The target is a pentapeptide repeat-containing protein from Brevibacillus, shown here as the sequence used: MDELHRVPGLLGVQFAYADLEGADFRHSRLYHANFHGANMRNAVFFEKDRERFALSVAQRQQIEWKTE
The starting binder is a nanobody, its residues numbered sequentially along the chain: DVQLVESGGGSVQAGGSLRLSCAASGKTDSILIMGWFRQAPGKEREGVAAGVTGARYRYYADSVKGRFTVSLDNAENTVYLQMNSLKPEDTALYYCAALDRGSSSSSYPIYFDYWGQGTQVTVSS

Predicted structure:
Amino acid sequence: MDELHRVPGLLGVQFAYADLEGADFRHSRLYHANFHGANMRNAVFFEKDRERFALSVAQRQQIEWKTE
Amino acid sequence: DVQLVESGGGSVQAGGSLRLSCAASGKTDSILIMGWFRQAPGKEREGVAAGVTGARYRYYADSVKGRFTVSLDNAENTVYLQMNSLKPEDTALYYCAALDRGSSSSSYPIYFDYWGQGTQVTVSS
């Protein structure tokens, strides 16, 4: 694999101001992803991960939380 | 594992269009991000466009905004790159890549987990 794989805007998985409506983050381990300003309506997360991702109070209210 | 197979590369005159396809197989339900990278001779590999599965978010490099469109077909586990208004500087080997949702690649540099073999795009003036 080539050693230098840069994607502008994805350094540290940057989702600032992204439209993530409907995105499925179940089983994701991207705990350091930047969700600042992102639209999280109907995005899907596991309830167990509620405290693992850096999400605002407003964003947590948008998210569809699933058990297991 | 996931296997990625690109197609649709070729030669075209400046101003023309091409559509690249990338079919994913294997444990495709583990893919969070699919996208396209390119590498021109003598240059570093660069990100071109990417999308998040199940979401509307799309990333585009500044050099391709307005000309390229990335789309994902979740039912077929396929990502496409529609390239319009092609320029000679778009000439490169184009790679499909995918980030596994279980990846913790949050540090610099970012490594995508799965890579295709590449498909050549040549734009003549």
Every structure and binding effect described here is computed from structure predictions; none has been measured.

Does the I110→T mutant of the starting nanobody, the first working design, lose affinity for the target?

Result: No, affinity is predicted to be about the same, and the working design stays as it is. I110 sits in the binder's CDR3, where it only grazes G12 and V13 of the target. T110 makes no lasting contact. The likely reason is that so light a touch leaves little to lose when a smaller, more polar side chain replaces isoleucine.

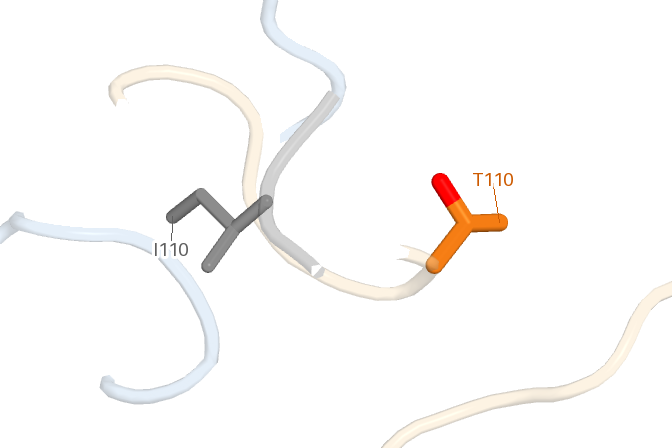
Close-up of I110→T, old side chain gray and new one orange, laid onto the new pose; target residues would be blue, but none is close enough to be drawn. The close-ups each come from a single predicted structure, whose polar contacts are dashed; the description keeps to bonds found in a majority of the models.

Gain, loss or no change from A55→S + R101→M?

Result: Loss, by prediction, so neither substitution is kept. In the working design, A55 of CDR2 rests against target residues L20 and A23. R101 of CDR3 does more: its side chain hydrogen-bonds to the backbone of D24 and lies against H27, while its backbone pairs with that of R29. The mutant has no reliable modelled pose, so its new contacts can't be read. Methionine lacks arginine's charge and hydrogen-bonding ability, which may matter, but the pair doesn't show which substitution is responsible.

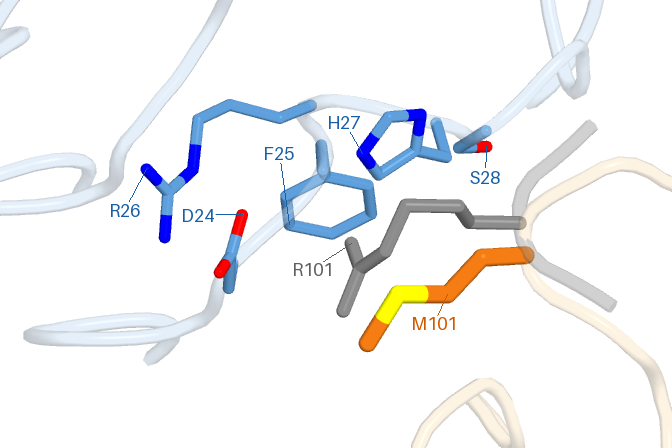
Close-up of R101→M with target residues D24, F25, R26, H27 and S28.

Is binding impaired by R56→L + G102→D?

Result: Yes, it is predicted to be impaired, and the working design is unchanged. R56, in CDR2, forms a salt bridge with the target's D19; G102, in CDR3, lies lightly against H27 and R29. The model doesn't place the mutant dependably. Leucine is uncharged and cannot form that salt bridge, a plausible contributor, though the effect of G102→D is not separated from it.

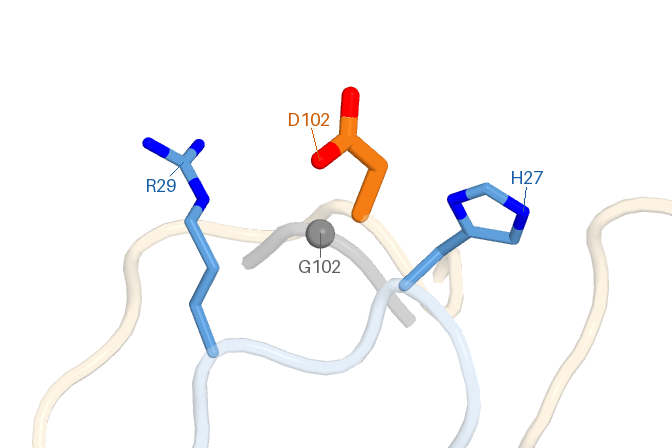
Close-up of G102→D with target residues H27 and R29.

State how the S106→L + I110→Q substitutions alter the interaction between the binder and the target.

Result: They leave the predicted interaction about as strong as before, and the working design stands. Both positions are in CDR3. S106 merely brushes the target's H32, whereas L106 settles against V13, L30 and A33, a nonpolar group that suits leucine. Q110 trades light contact with G12 and V13 for equally light contact with L4, V7, P8 and L10. The whole pose also shifts, so the contacts don't explain why the extra packing brings no clear benefit.

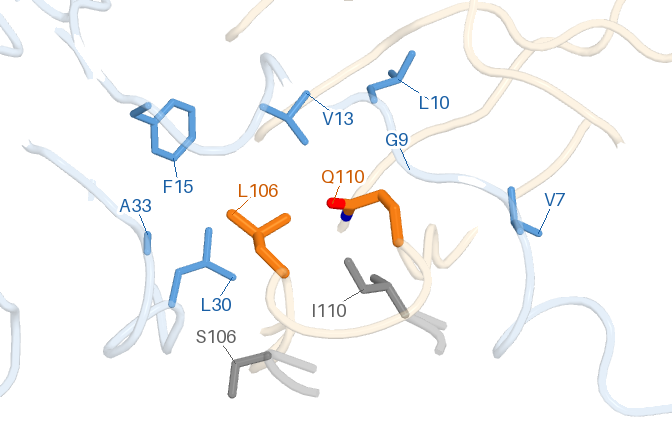
Close-up of I110→Q and S106→L with target residues V7, G9, L10, V13, F15, L30 and A33.

Does the G54→S mutant lose affinity for the target?

Result: No, computed affinity is roughly preserved, and the substitution is not carried forward. G54, in CDR2, lightly meets target residues E21, G22 and A23. S54 packs against A23 and D24, and its side chain hydrogen-bonds to the backbone of D24. R101 also gains a hydrogen bond to the backbone of R26. Elsewhere, V52 loses F15, R56 loses its salt bridge with D19, and Y108 loses L11. Gains and losses may simply offset each other.

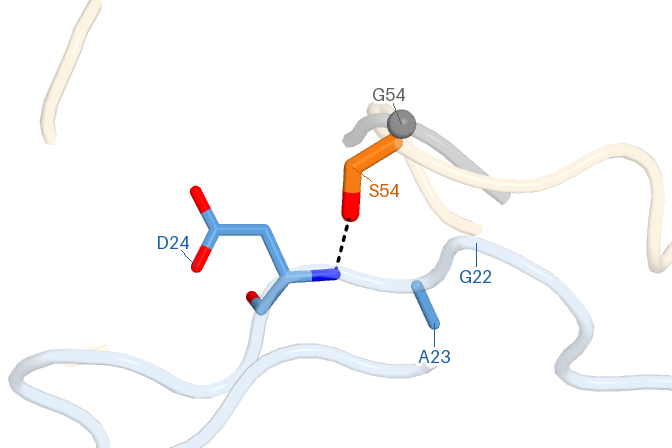
Close-up of G54→S with target residues G22, A23 and D24.

Gain, loss or no change from G54→S + Y57→N?

Result: Loss, according to the predictions, and the working design remains. Y57, in CDR2, packs against the target's F15, A18 and L20, and its backbone pairs with that of D19. The mutant's pose is too uncertain to show what N57 does. Since G54→S alone makes little difference, suspicion falls on Y57→N, or on the combination. Asparagine is polar, which may suit these nonpolar neighbors poorly.

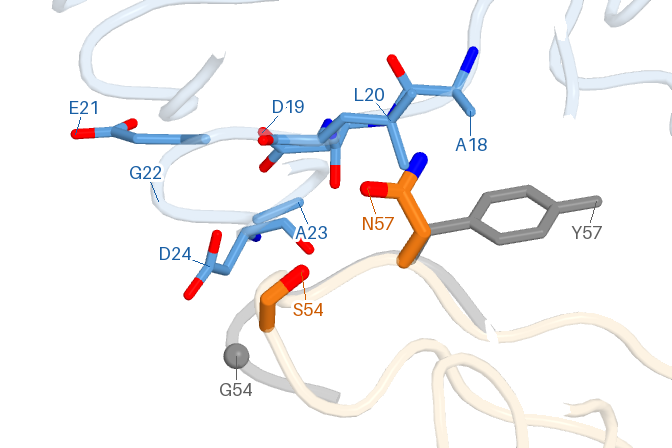
Close-up of Y57→N and G54→S, the mutant laid onto the earlier design's pose, with target residues A18, D19, L20, E21, G22, A23 and D24.

Is binding impaired by Y111→E?

Result: No, it is predicted to hold about level, and the working design keeps Y111. This CDR3 tyrosine touches only H5 of the target, and lightly. E111 finds no stable partner, and nearby Y108 gives up its packing on L11. Neither contact seems to contribute much here, which may be why losing both costs so little.

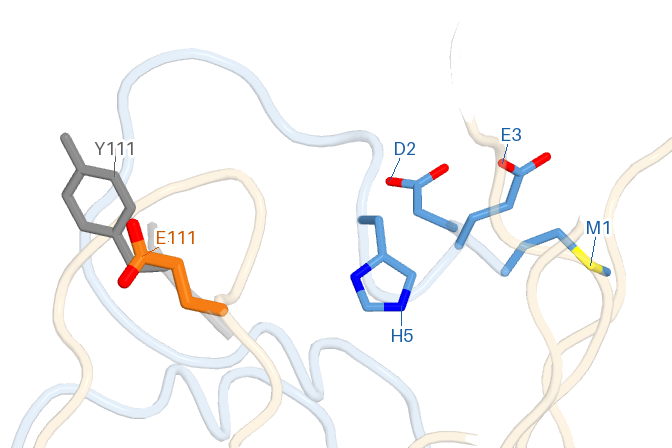
Close-up of Y111→E with target residues M1, D2, E3 and H5.

State how the R101→S substitution alters the interaction between the binder and the target.

Result: The interaction is predicted to be diminished, and R101 is retained. With no second substitution, the loss can be assigned to this CDR3 position. R101 reaches the backbone of D24 with its side chain, covers H27, and pairs backbone to backbone with R29. No trustworthy pose shows what S101 does instead. Serine is short and uncharged, so it probably cannot replace arginine's long reach.

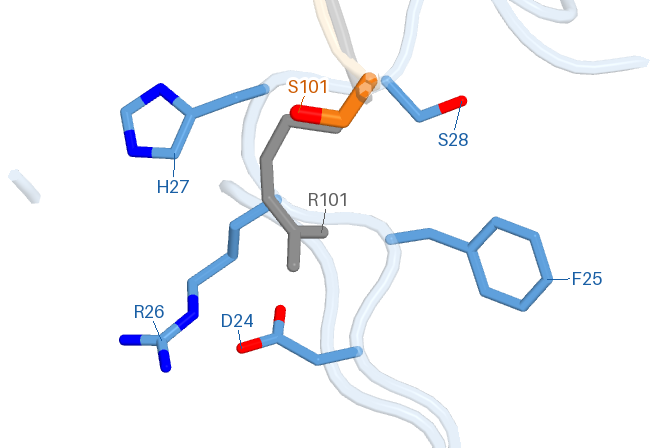
Close-up of R101→S with target residues D24, F25, R26, H27 and S28.

Does the G54→Y + R56→L mutant lose affinity for the target?

Result: Yes, affinity is predicted to fall, and both CDR2 substitutions are dropped. G54 sits lightly beside the target's E21, G22 and A23, while R56 holds a salt bridge with D19. The mutant's placement is unreliable. Tyrosine is far bulkier than glycine and may crowd this spot, but R56→L also removes a charge, and the two effects can't be told apart.

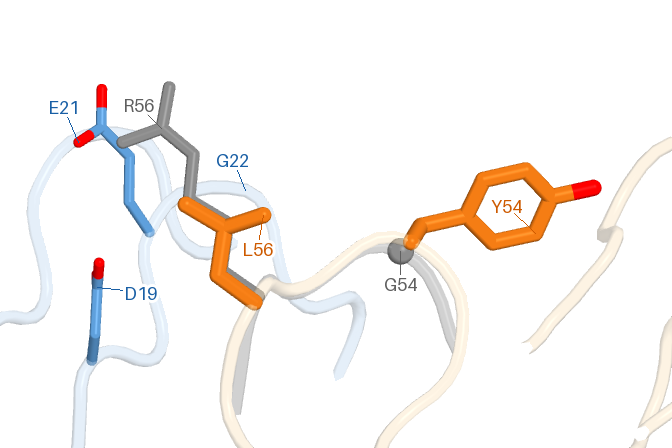
Close-up of R56→L and G54→Y with target residues D19, E21 and G22.

Gain, loss or no change from S104→Y?

Result: No clear change is predicted, and the working design is kept. S104, in CDR3, barely meets the target's R29. Y104 lies against both R29 and Y31, as a large aromatic side chain can. The contacts alone don't explain why this added packing fails to strengthen the modelled binding.

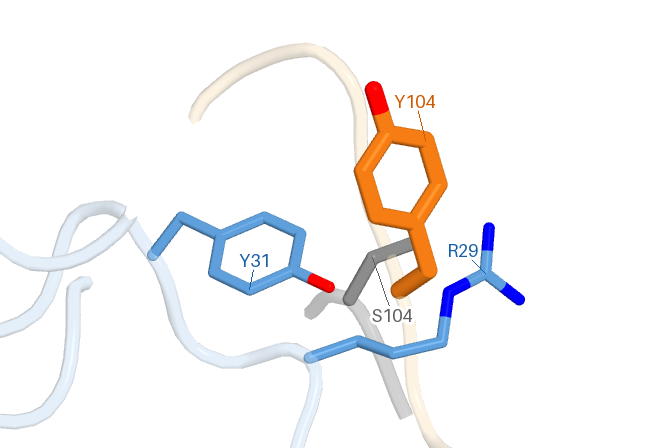
Close-up of S104→Y with target residues R29 and Y31.

Is binding impaired by S106→K?

Result: No, it is expected to be about the same, and S106 stays. This CDR3 serine has only a glancing contact with the target's H32. The longer lysine packs against H32, but Y108 loses its contact with L11. The new contact may do no more than make up for the lost one.

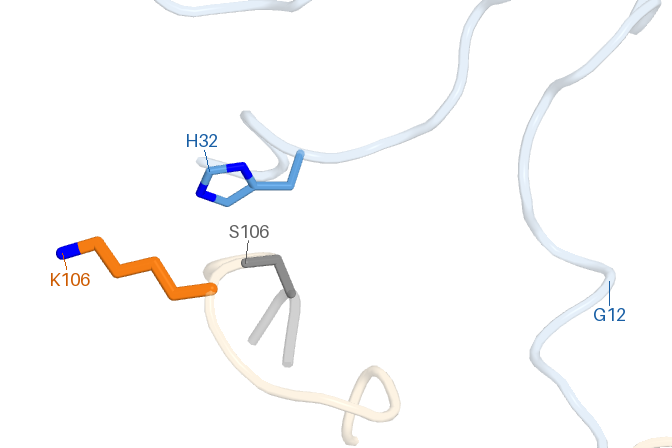
Close-up of S106→K with target residues G12 and H32.

State how the Y59→D substitution alters the interaction between the binder and the target.

Result: The interaction is predicted to be enhanced, and D59 is carried into the working design. Y59, in CDR2, does little more than touch the target's G9. D59 packs against P8 and L10, and its side chain hydrogen-bonds to the backbone of L10. The pose shifts, and V52 loses F15. The new hydrogen bond, available to a small, polar aspartate, is a likely source of the gain.

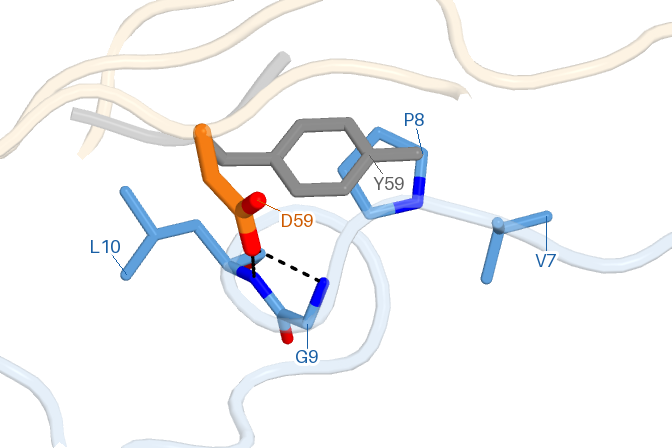
Close-up of Y59→D with target residues V7, P8, G9 and L10.

Does the R101→V + S103→R mutant lose affinity for the target?

Result: Yes, a large loss is predicted, and the working design, now with D59, is unchanged. R101 keeps its earlier contacts with D24, H27 and R29 and adds a hydrogen bond from its own backbone to S28. S103, also in CDR3, lightly touches R29 and L30. No firm pose is available for the mutant. Valine cannot supply arginine's charge or side-chain hydrogen bond, which fits the earlier loss with R101→S, but the share due to S103→R is unknown.

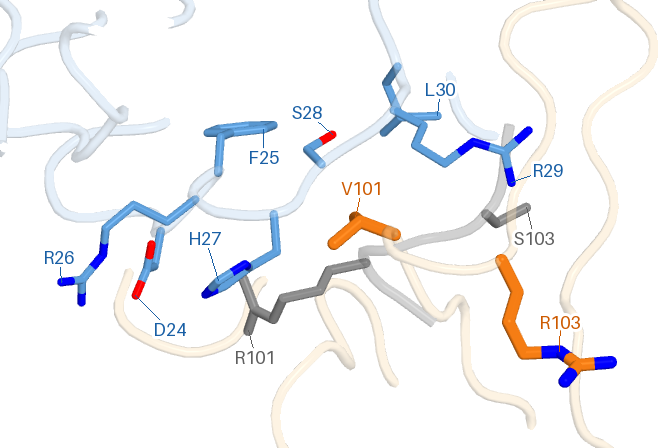
Close-up of R101→V and S103→R with target residues D24, F25, R26, H27, S28, R29 and L30.

Gain, loss or no change from L99→V + F112→L?

Result: Loss, by prediction, so both CDR3 residues stay. L99 packs on the target's V13, and F112 on L11. V99 has no steady partner, perhaps because valine is shorter. L112 moves to V7 and pairs backbone to backbone with H5, as the pose shifts. P109 gains R6 and Y111 gains H5, yet these contacts do not compensate. The two substitutions' shares can't be separated.

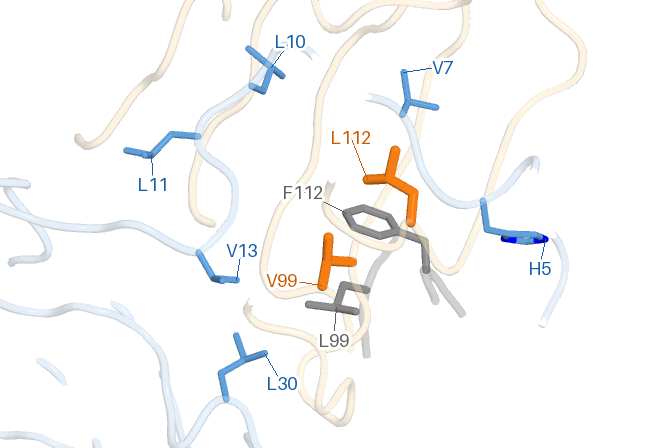
Close-up of F112→L and L99→V with target residues H5, V7, L10, L11, V13 and L30.

Is binding impaired by Y57→V + S103→T?

Result: Not at all; it is predicted to be greatly enhanced, and both substitutions join the working design. In CDR2, V57 packs on the same target residues as Y57 did: L10, A18 and D19. In CDR3, T103 packs on L30, which S103 only grazed. Y108 now packs on A33, and its side chain hydrogen-bonds to the backbones of V13 and N34. Threonine's extra methyl group may help at L30, but this trial alone doesn't divide the credit.

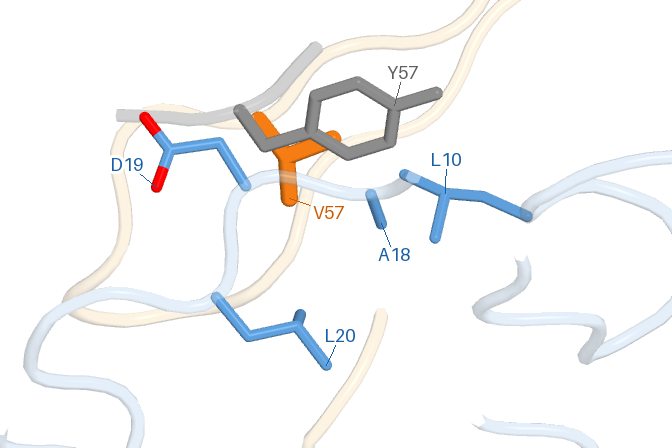
Close-up of Y57→V with target residues L10, A18, D19 and L20.

State how the R58→M + D59→L substitutions alter the interaction between the binder and the target.

Result: The interaction is predicted to be greatly diminished, and the working design keeps R58 and D59. Both are in CDR2. R58 only skims the target's L10, and M58 loses even that. L59 packs on F15 but cannot make D59's side-chain hydrogen bond to the backbone of L10, a likely part of the cost. The pose shifts: L32 gains L30, and V52 gains F15 and A23, while A50 loses L11 and both V52 and V57 lose L10.

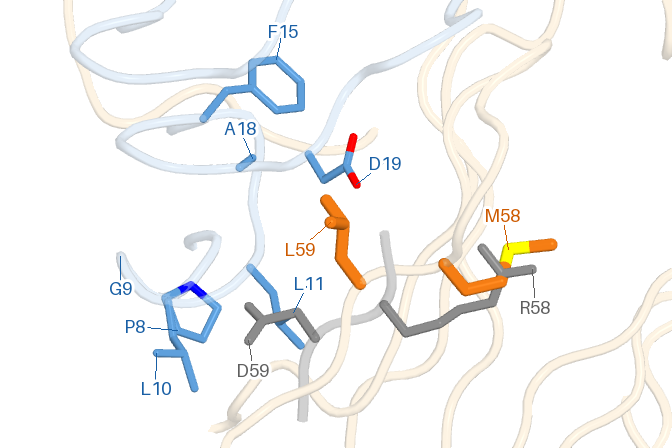
Close-up of D59→L and R58→M with target residues P8, G9, L10, L11, F15, A18 and D19.

Does the T103→S mutant lose affinity for the target?

Result: Yes, a large loss is predicted, and T103 stays. This single substitution restores the starting residue while leaving V57 in place, so it isolates the CDR3 position: the earlier gain depends heavily on threonine. T103 packs on the target's L30. The model gives no dependable view of S103 here, but serine lacks threonine's methyl group, and that probably weakens the nonpolar contact.

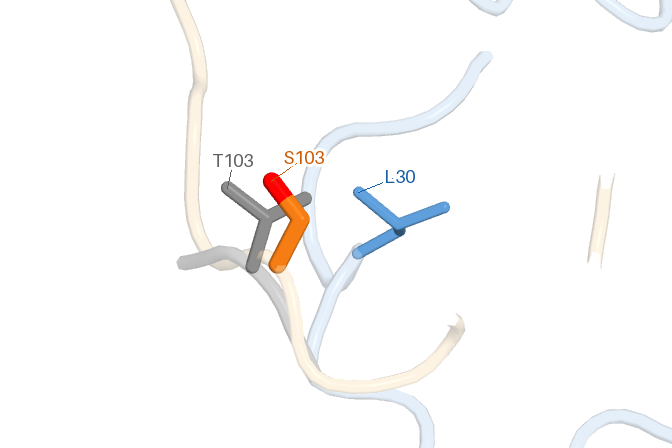
Close-up of T103→S with target residue L30.

Gain, loss or no change from V52→Y + S105→A?

Result: A large loss is predicted, and the working design is left as it was. V52, in CDR2, packs on the target's L10; S105, in CDR3, only skims H32. The mutant's pose cannot be trusted. Tyrosine is much larger than valine and may not fit where V52 sits, though S105→A is not ruled out as a contributor.

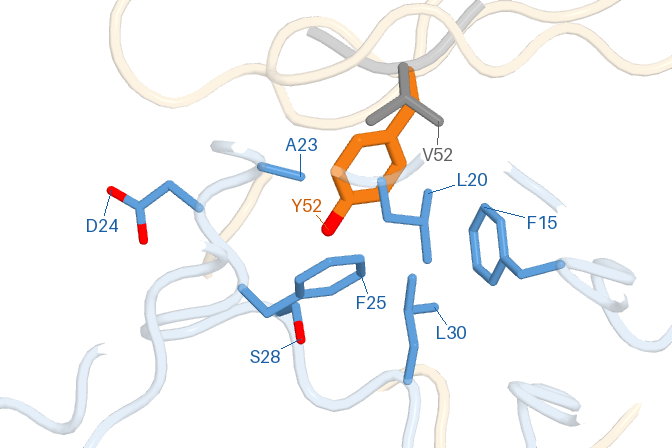
Close-up of V52→Y with target residues F15, L20, A23, D24, F25, S28 and L30.

The last working design is the best overall, predicted to bind far better than the start, from which it differs by Y57→V, Y59→D and S103→T: DVQLVESGGGSVQAGGSLRLSCAASGKTDSILIMGWFRQAPGKEREGVAAGVTGARVRDYADSVKGRFTVSLDNAENTVYLQMNSLKPEDTALYYCAALDRGTSSSSYPIYFDYWGQGTQVTVSS

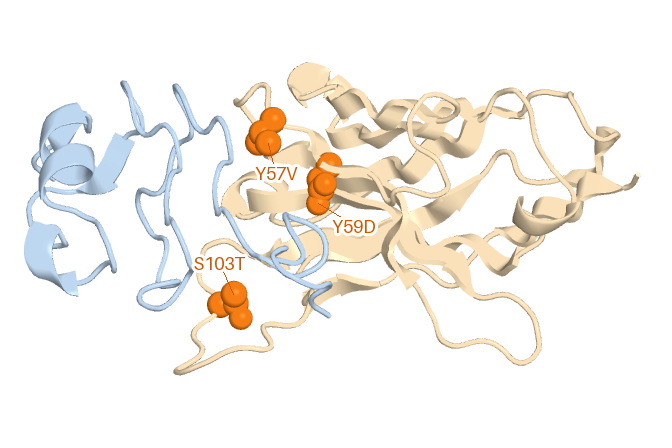
The whole final complex, target pale blue and binder pale orange, with the side chains that differ from the start shown as orange spheres.

What does this target want from a binder? The predictions favor a largely nonpolar surface with a few well-placed polar contacts. In the final model, I33, F37, A50, V52, V57, L99, I110 and F112 cover the target's nonpolar stretch from L10 to F15, with L32 on F25 and A55 on A23. Compact side chains look suitable at 52 and 57, although V52→Y and Y57→V were each tried only alongside another substitution. The loss with L99→V + F112→L likewise suggests keeping those two larger side chains, without saying which matters more.

Three positions have clearer support. Position 101 favors arginine, which combines a side-chain hydrogen bond to D24 with packing on H27: serine alone weakens predicted binding, and the mutants carrying methionine or valine fare badly too. Position 103 favors threonine against L30, since returning to serine is costly. Position 59 favors aspartate, which hydrogen-bonds to the backbone of L10; tyrosine is poorer, and leucine, tried together with R58→M, is much poorer. Y108 also earns its place in the final model through hydrogen bonds to the backbones of V13 and N34.

Positions 54, 104, 106, 110 and 111 tolerate some substitutions in the starting design, but added contact there brings no clear gain, and I110 packs more fully in the final model, so its tolerance may not carry over. The predictions advise against removing R101's charge, a polar asparagine at 57, and giving up D59's hydrogen bond for nonpolar packing. R56→L is best treated with caution: it appears only in weaker pairs, yet G54→S loses the R56 salt bridge at no clear cost.